# Designing a minibinder against spermidine N1-acetyltransferase

The target is spermidine N1-acetyltransferase from Bacteroidaceae, and the sequence used may cover just one domain of it. The binder is a helical miniprotein of 85 residues.

Target sequence: MSITIHTEPLAYTEFRDFIISSANWFVPSLLQMPNLDEWILKMYHNGSMYYTISGSNIISLIVGYYNREERFLYIPYVCVNPDHQGHGISKKTINYIIEHLSTDIQEILLEVRKDNNNALHAYHKMGFYEAEDRDEKYLMKKEVHKS

Starting design: MEEKTDAEKLLDVFFASYLFAKENGLSDEILDIFMEAMSEAKVKKSVDMEDLKKKLKAQGNDEIIAFLAEKLKEYGLDEYLRKIQ

The two are predicted to dock like this:
């Protein structure tokens, strides 16, 4: 099956509804986040969207914050519906993002909980490494556009 | 290096207006109006400012209309400012 990466902005309600529907796939649940609604709206305001669809349903979403002054892309949210995991959707989407990055962006950053061994392993295979120890999380970094 | 489009500036204006409304305890209806305006700006790259004006006037809050007008002026969105005056 081919996977198509969509980048056209979602309406806010579609964006919010997917993130809320995904909340319990995270540990701890996103529903325990203080100010979850504000966090979602901030991602909507600031973020670029990369998502996949199966039928009429969004099945994955990655959000990216571009910081051109500091020359990085920060990814605050990565989600693949568990029913669609194991098909490399996150990797294909991150590769799509890398292929379409402005050449002035030098690195991609994201946080992963230290106890999330599956995510750590997946990001290592994608070429991310632990750049900073942030207590319960690592800041992970992938350098891009290096010669 | 790249200048924001009018739609990107409107998104910023509506987000600032949302935050102002929330910080000042304005109604959920006003918050919803700005969330819808943000969605319109982001998806359609344009906003029906006459409809926005109508919705905000129905809420009877002069403070948020004045705030919106000042932000539109600050961002150089004069054509949009004229539509709500």
């Amino acid at each position: 099956m081919s996977i198509t990466i969509h980048t056209e902005p979602l309406a806010y309600t579609e964006f919010r509804d997917f993130i809320i529907s995904s909340a319990n796939w995270f540990v701890p649940s996103l529903l325990q986040m203080p100010n979850l609604d504000e966090w979602i709206l901030k991602m909507y305001h600031n973020g670029s969207m990369y998502y996949t669809i199966s039928g009429s349903n969004i099945i994955s979403l990655i959000v990216g914050y571009y910081n051109r002054e500091e020359r990085f892309l920060y990814i605050p949210y990565v989600c693949v519906n568990p029913d669609h995991q194991g098909h490399g959707i996150s990797k294909k989407t991150i590769n799509y993002i890398i292929e379409h990055l402005s050449t002035d962006i030098q690195e991609i950053l994201l946080e992963v909980r230290k106890d999330n061994n599956n995510a750590l392993h997946a990001y290592h295979k994608m070429g991310f490494y632990e750049a900073e120890d942030r207590d319960e999380k690592y800041l992970m970094k992938k350098e891009v556009h290096k010669s | 290096m790249e200048e924001k489009t009018d739609a990107e500036k409107l998104l910023d204006v509506f987000f600032a207006s949302y935050l102002f409304a929330k910080e000042n305890g304005l109604s959920d209806e006003i918050l919803d109006i700005f969330m819808e305006a943000m969605s319109e700006a982001k998806v359609k790259k344009s906003v029906d400012m006459e409809d926005l004006k109508k919705k905000l006037k129905a809420q009877g809050n002069d403070e948020i209309i004045a705030f919106l007008a000042e932000k539109l002026k600050e961002y150089g969105l004069d054509e949009y400012l004229r539509k709500i005056q």

The site on the target is made of helices and neighbouring loops. At the start, L11, D12, F15 and Y18 of binder helix 1 lie along a target helix that presents L41 and H45. From binder helix 2, M38 meets the same pair, while M35, S39, K42 and V43 between them reach target P9, A11, Y12, Y44 and M49.

All structures and binding changes described here are computed predictions, not experimental observations. Each mutant is built on the running best and compared with it.

## 1. I65L

For the I65L mutant, the predicted binding affinity holds steady. Position 65 lies in binder helix 4, where neither isoleucine nor leucine makes lasting contact with the target, so the exchange probably goes unfelt at the interface. The starting design remains the running best.

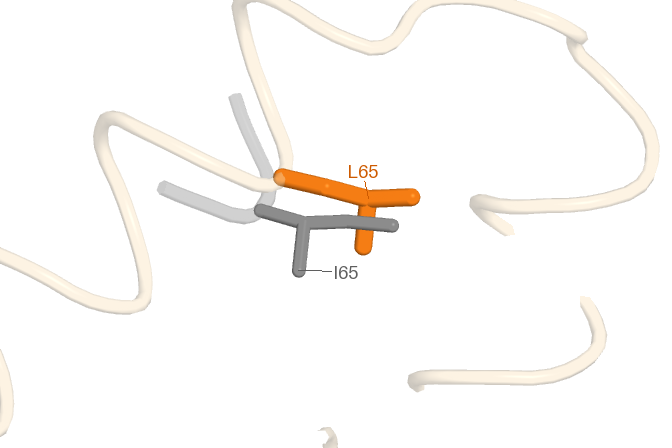
I65L is shown with the old side chain in gray and the new in orange; target residues, blue in the close-ups, are too distant to appear here. Here and below, any dashes link polar atoms that lie close in one sampled model; the text goes by what most predictions agree on, which may be fewer bonds.

## 2. L11K

Our model suggests that L11K hinders recognition of the target. The leucine in helix 1 rests against target H45. Lysine keeps that contact and adds a hydrogen bond to the H45 backbone, but binder M38 loses H45 and binder K42 loses target M49. A long, positively charged side chain may cost more here than its hydrogen bond repays. The substitution is dropped.

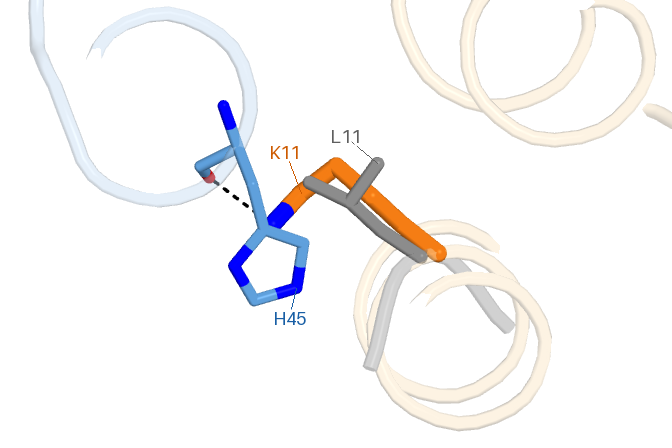
L11K beside target H45.

## 3. F15Q and K45Q

With F15Q and K45Q, the binder is predicted to bind far less tightly. The F15 ring in helix 1 covers target L41 and H45, whereas glutamine offers only a hydrogen bond to H45. Binder K45, in a loop, merely grazes target P9, and its replacement has no lasting contact.

Elsewhere, binder K22 gains a salt bridge to target D37 and binder S39 meets target A11, while binder M38 and K42 lose target H45 and M49, respectively. Losing the aromatic cover is the likelier cause of the decline, though the substitutions are not tested apart. Neither is kept.

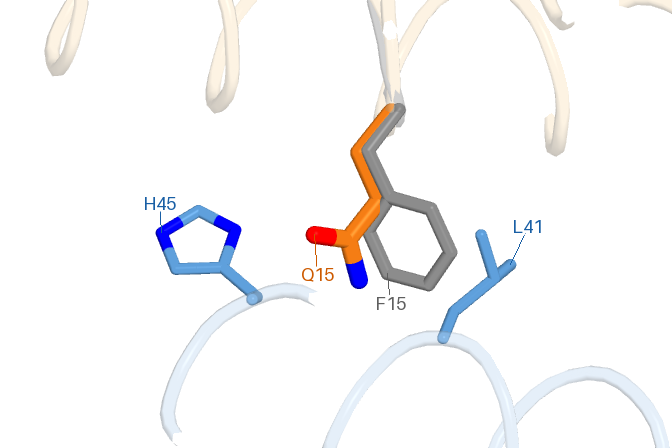
F15Q with target L41 and H45, the old binder superimposed on the new pose.

## 4. K42L

For the K42L mutant, the computed affinity declines sharply. Binder K42, in helix 2, lies against target P9, Y44 and M49 and hydrogen-bonds to the Y44 backbone. The mutant cannot be placed reliably on the target, so its contacts are unknown. Shorter, branched leucine may lack the reach and polar tip that suit this spot, and lysine stays.

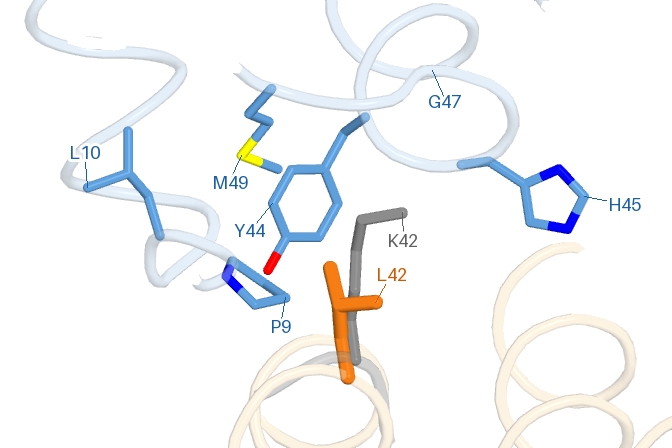
K42L among target P9, Y44, H45 and M49.

## 5. Y18I

Our model suggests that Y18I enhances recognition of the target. Both side chains meet target L41 from helix 1, but in the mutant, binder M38 also reaches target Y44 and binder V43 reaches target P9. A side chain without tyrosine's hydroxyl may suit the nonpolar L41 better, and helix 2 may settle more closely. This mutant becomes the running best.

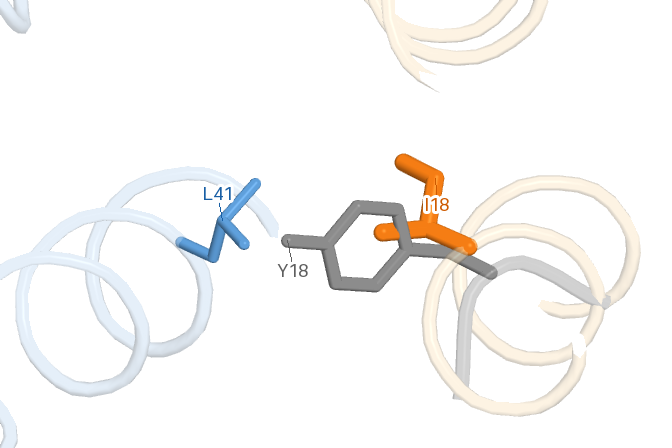
Y18I next to target L41.

## 6. K42L in the I18 design

With K42L, now alongside I18, the binder is expected to bind far less tightly. As before, the lysine touches target P9, Y44 and M49 and bonds to the Y44 backbone, while leucine leaves the binding arrangement uncertain. The change in helix 1 does not seem to lessen the need for this lysine, which is retained.

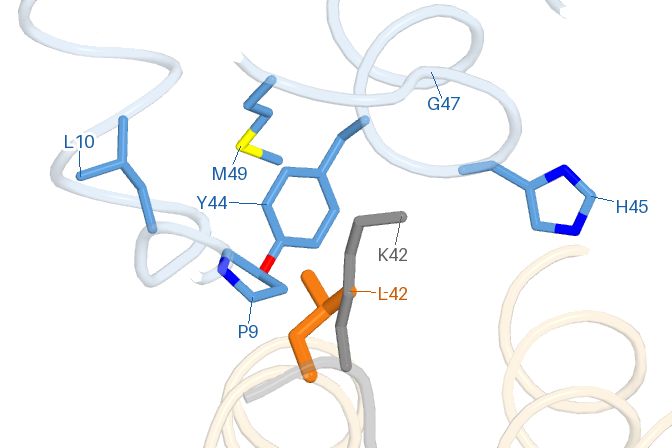
K42L overlaid on the earlier design's pose, near target P9, Y44, H45 and M49.

## 7. D12E and K42E

For the mutant combining D12E and K42E, the predicted affinity falls steeply. In the running best, binder D12 hydrogen-bonds to target H45 and binder K42 engages target P9, Y44 and M49. No dependable placement emerges for the mutant. The charge reversal is a plausible culprit, given how position 42 responds to leucine, but the longer acid at position 12 may contribute. Both substitutions are discarded.

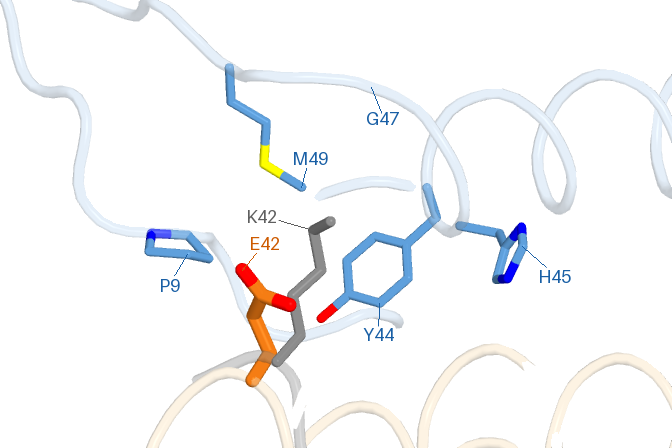
K42E overlaid on the earlier design's pose, near target P9, Y44, H45 and M49.

## 8. L11A and I18W

Our model suggests that L11A and I18W together enhance recognition of the target. Alanine only brushes target H45, where leucine sat against it. Tryptophan keeps isoleucine's contact with target L41 and extends over D37 and E38. Binder F15 also gains target K42, and binder L19 gains target E38.

Helix 2 gives up a little: binder M38 leaves target Y44, and binder K42 loses both target M49 and its bond to the Y44 backbone. The broad indole ring plausibly outweighs these losses, although this pair alone cannot assign the credit. The double mutant becomes the running best.

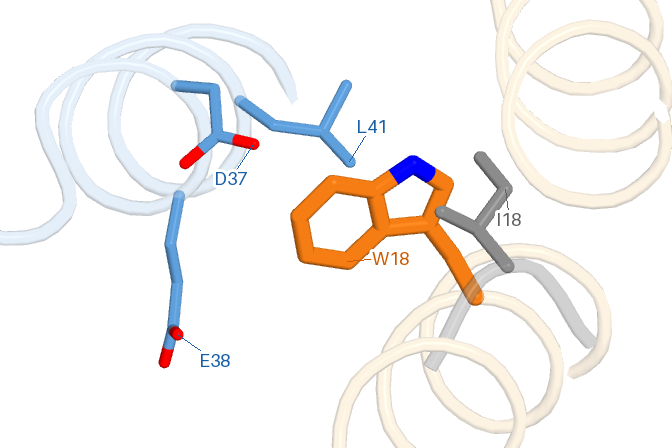
I18W with target D37, E38 and L41.

## 9. W18Y

With W18Y, the binder is predicted to hold the target far less tightly. Tyrosine keeps target L41 but no longer reaches D37 or E38. Binder F15 loses target K42, binder L19 loses target E38, and a salt bridge between binder K22 and target D37 breaks. New contacts from binder K22 to target E38, and from binder K42 to target H45, do not compensate.

This single substitution shows that tryptophan itself matters, probably because its larger ring helps seat helix 1 along the target helix. W18 stays.

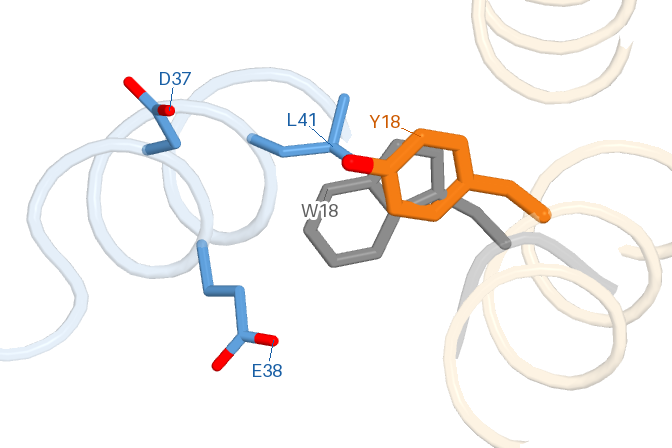
W18Y with target D37, E38 and L41.

## 10. A11K

For the A11K mutant, the modelled affinity declines greatly. Alanine hardly reaches target H45, while lysine hydrogen-bonds to both its side chain and its backbone. Binder K42 also regains its bond to the target Y44 backbone. These gains do not explain the result. Lysine has now fared poorly here in two backgrounds, perhaps because its charge is costly to draw out of water. Alanine is retained.

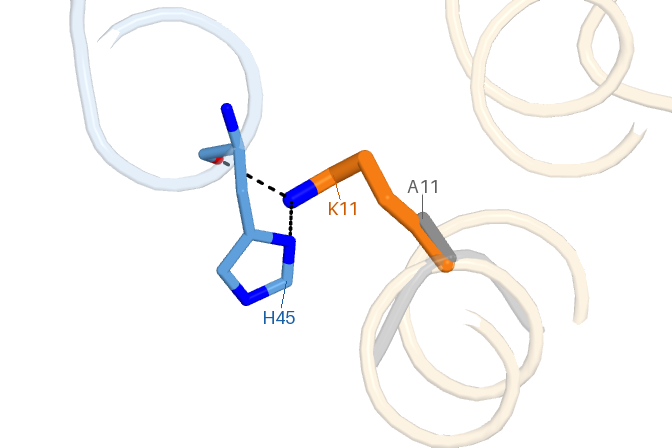
A11K beside target H45.

## 11. L19I

Our model suggests that L19I has little effect on recognition of the target. Both isomers lean on target E38 from helix 1, and no other contact changes, so the position of the branch seems unimportant. The running best keeps leucine.

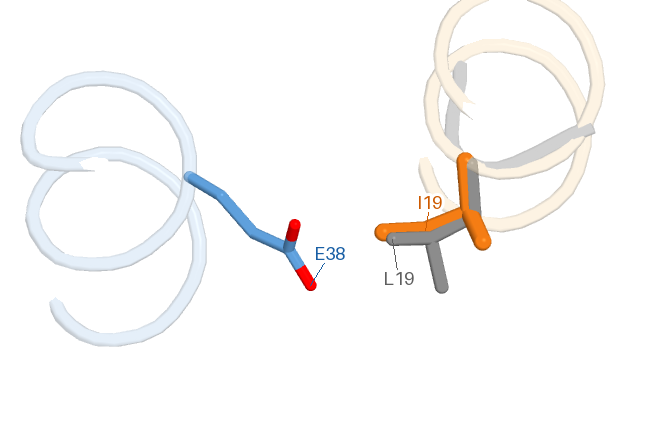
L19I next to target E38.

## 12. S39V

With S39V, the binder is expected to bind much less tightly. The serine in helix 2 sits against target Y12 and hydrogen-bonds to its backbone. The valine mutant yields no trustworthy arrangement of the complex. Valine has no hydroxyl to make that bond, and its branched shape may crowd the target backbone. Serine stays.

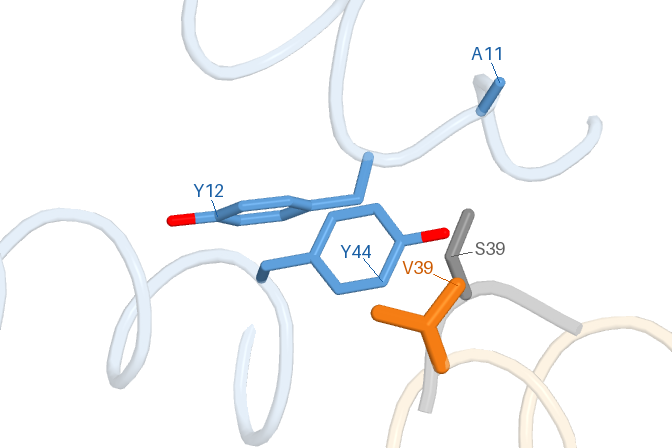
S39V near target A11, Y12 and Y44.

## 13. K22Y

For the K22Y mutant, the predicted affinity declines. The lysine in helix 1 forms a salt bridge with target D37. Tyrosine trades this for a hydrogen bond to target N35 and contact with target E38, while binder K42 picks up target H45 and a bond to its backbone. A positive charge probably suits this acidic patch better than a neutral ring does, and K22 is kept.

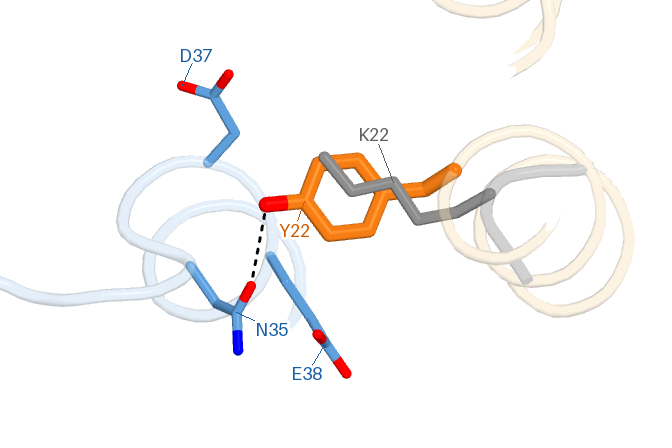
K22Y with target N35, D37 and E38.

## 14. S39E

Our model suggests that S39E strongly hinders recognition of the target. Glutamate preserves serine's contact and backbone hydrogen bond with target Y12 and also reaches Y44. Binder K42 gains bonds to the backbone of target Y44 and G47. The contacts alone do not account for the decline. Taken with S39V, it hints that this close approach needs a small residue, and partly burying a charge may add a penalty. The substitution is not carried forward.

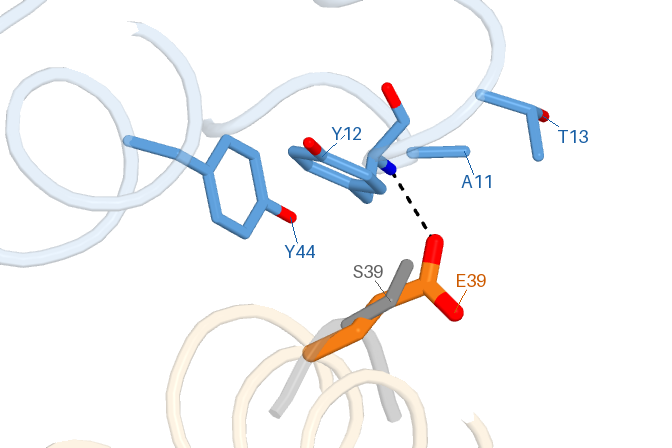
S39E among target A11, Y12, T13 and Y44.

## 15. M35E

With M35E, the binder is predicted to bind more tightly. The methionine in helix 2 touches target Y12 and L41. Glutamate gives up L41 but stays against Y12 and forms a salt bridge with target R16. Its methylene groups likely preserve some packing while its carboxylate complements the arginine. This mutant becomes the running best.

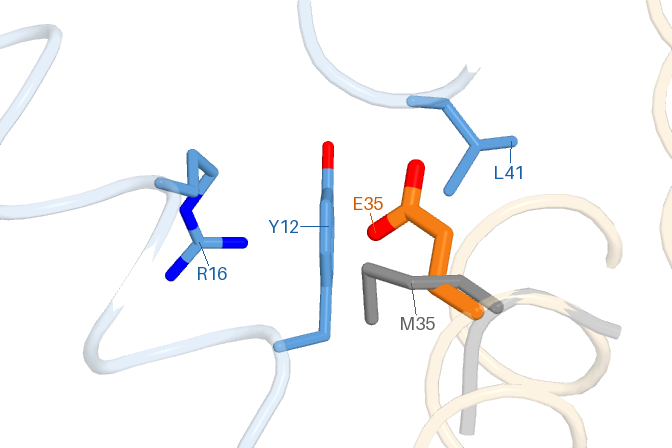
M35E with target Y12, R16 and L41.

## 16. A11S

For the A11S mutant, the computed affinity is about unchanged. Serine turns alanine's glancing contact with target H45 into a hydrogen bond, and binder E35 gains contact with target L41. The new bond may simply replace one that serine would make with water. Alanine remains in the running best.

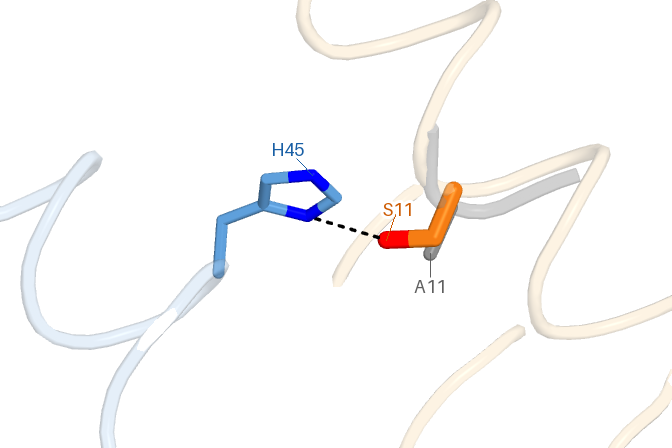
A11S beside target H45.

## 17. A11L and S17N

Our model suggests that A11L with S17N leaves recognition of the target essentially as it was. Leucine again rests on target H45, and binder E35 reaches target L41. Position 17, also in helix 1, has no persistent target contact as either residue. Unless the two effects cancel, leucine and alanine serve about equally at position 11, which points to tryptophan as the source of the gain in mutant 8. Neither substitution is adopted.

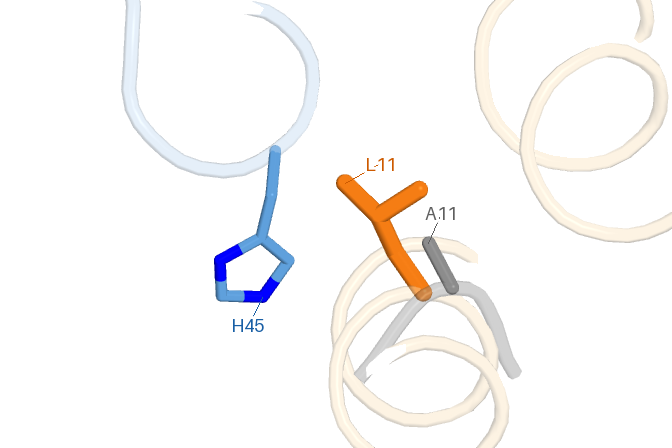
A11L beside target H45.

## 18. D12F and K42R

With D12F and K42R, the binder is predicted to bind less tightly. Phenylalanine stays against target H45 but cannot make aspartate's hydrogen bond to it. Arginine keeps lysine's contacts with target P9 and Y44 and adds a bond to the Y44 backbone. The lost polar interaction at position 12 is a plausible cause, but the bulkier arginine cannot be ruled out. Both are left behind.

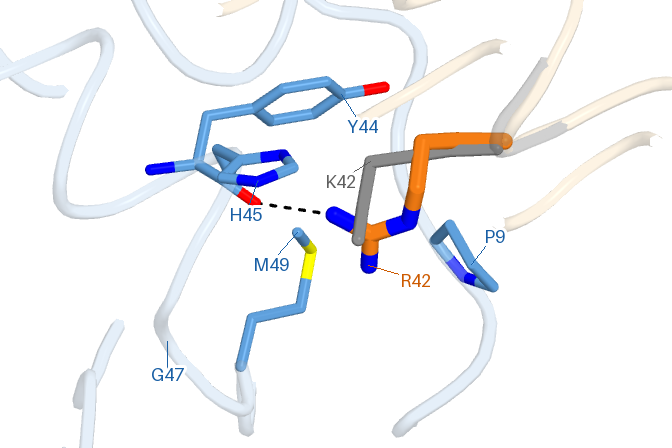
K42R among target P9, Y44, H45, G47 and M49.

## The overall best design

The overall best is mutant 15, which differs from the start by L11A, Y18W (by way of isoleucine) and M35E. It is predicted to bind far better than the starting design, and its interface is modelled with confidence.

Final sequence: MEEKTDAEKLADVFFASWLFAKENGLSDEILDIFEEAMSEAKVKKSVDMEDLKKKLKAQGNDEIIAFLAEKLKEYGLDEYLRKIQ

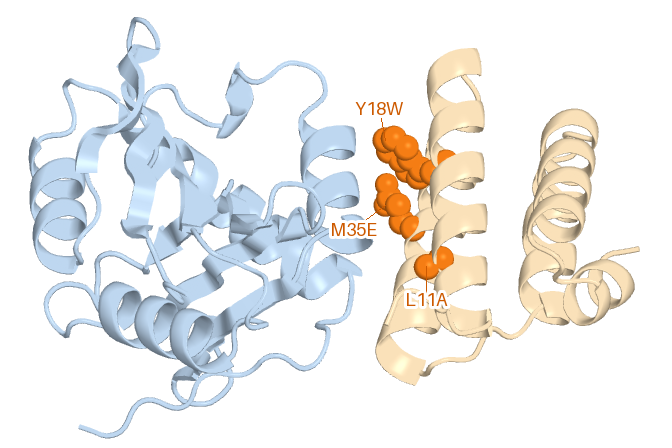
The whole final complex, with the target in pale blue, the binder in pale orange and the side chains changed by L11A, Y18W and M35E as orange spheres.

## What this target wants from a binder

The predictions favor a nonpolar centre over target L41 and H45, supplied by binder F15, W18 and M38. Tryptophan at position 18 has the clearest support, spanning target D37, E38 and L41, and either leucine or isoleucine serves beside it at 19. Around this centre they favor matched polar partners: binder K22 for target D37, binder E35 for target R16 and, less certainly, binder D12 for target H45. On helix 2 they also prefer a small, hydrogen-bonding serine at 39 against target Y12, and a long lysine at 42 along target P9 and Y44, with binder V43 also resting on P9.

The predictions argue against tyrosine at binder positions 18 or 22, valine or glutamate at 39, and leucine at 42. They also disfavor lysine at 11, where alanine, serine and probably leucine are tolerated. F15Q, K42E and D12F look unfavorable too, though each appears only alongside another substitution. Extra hydrogen bonds alone are a poor guide, since several mutants gain them with no improvement in predicted binding.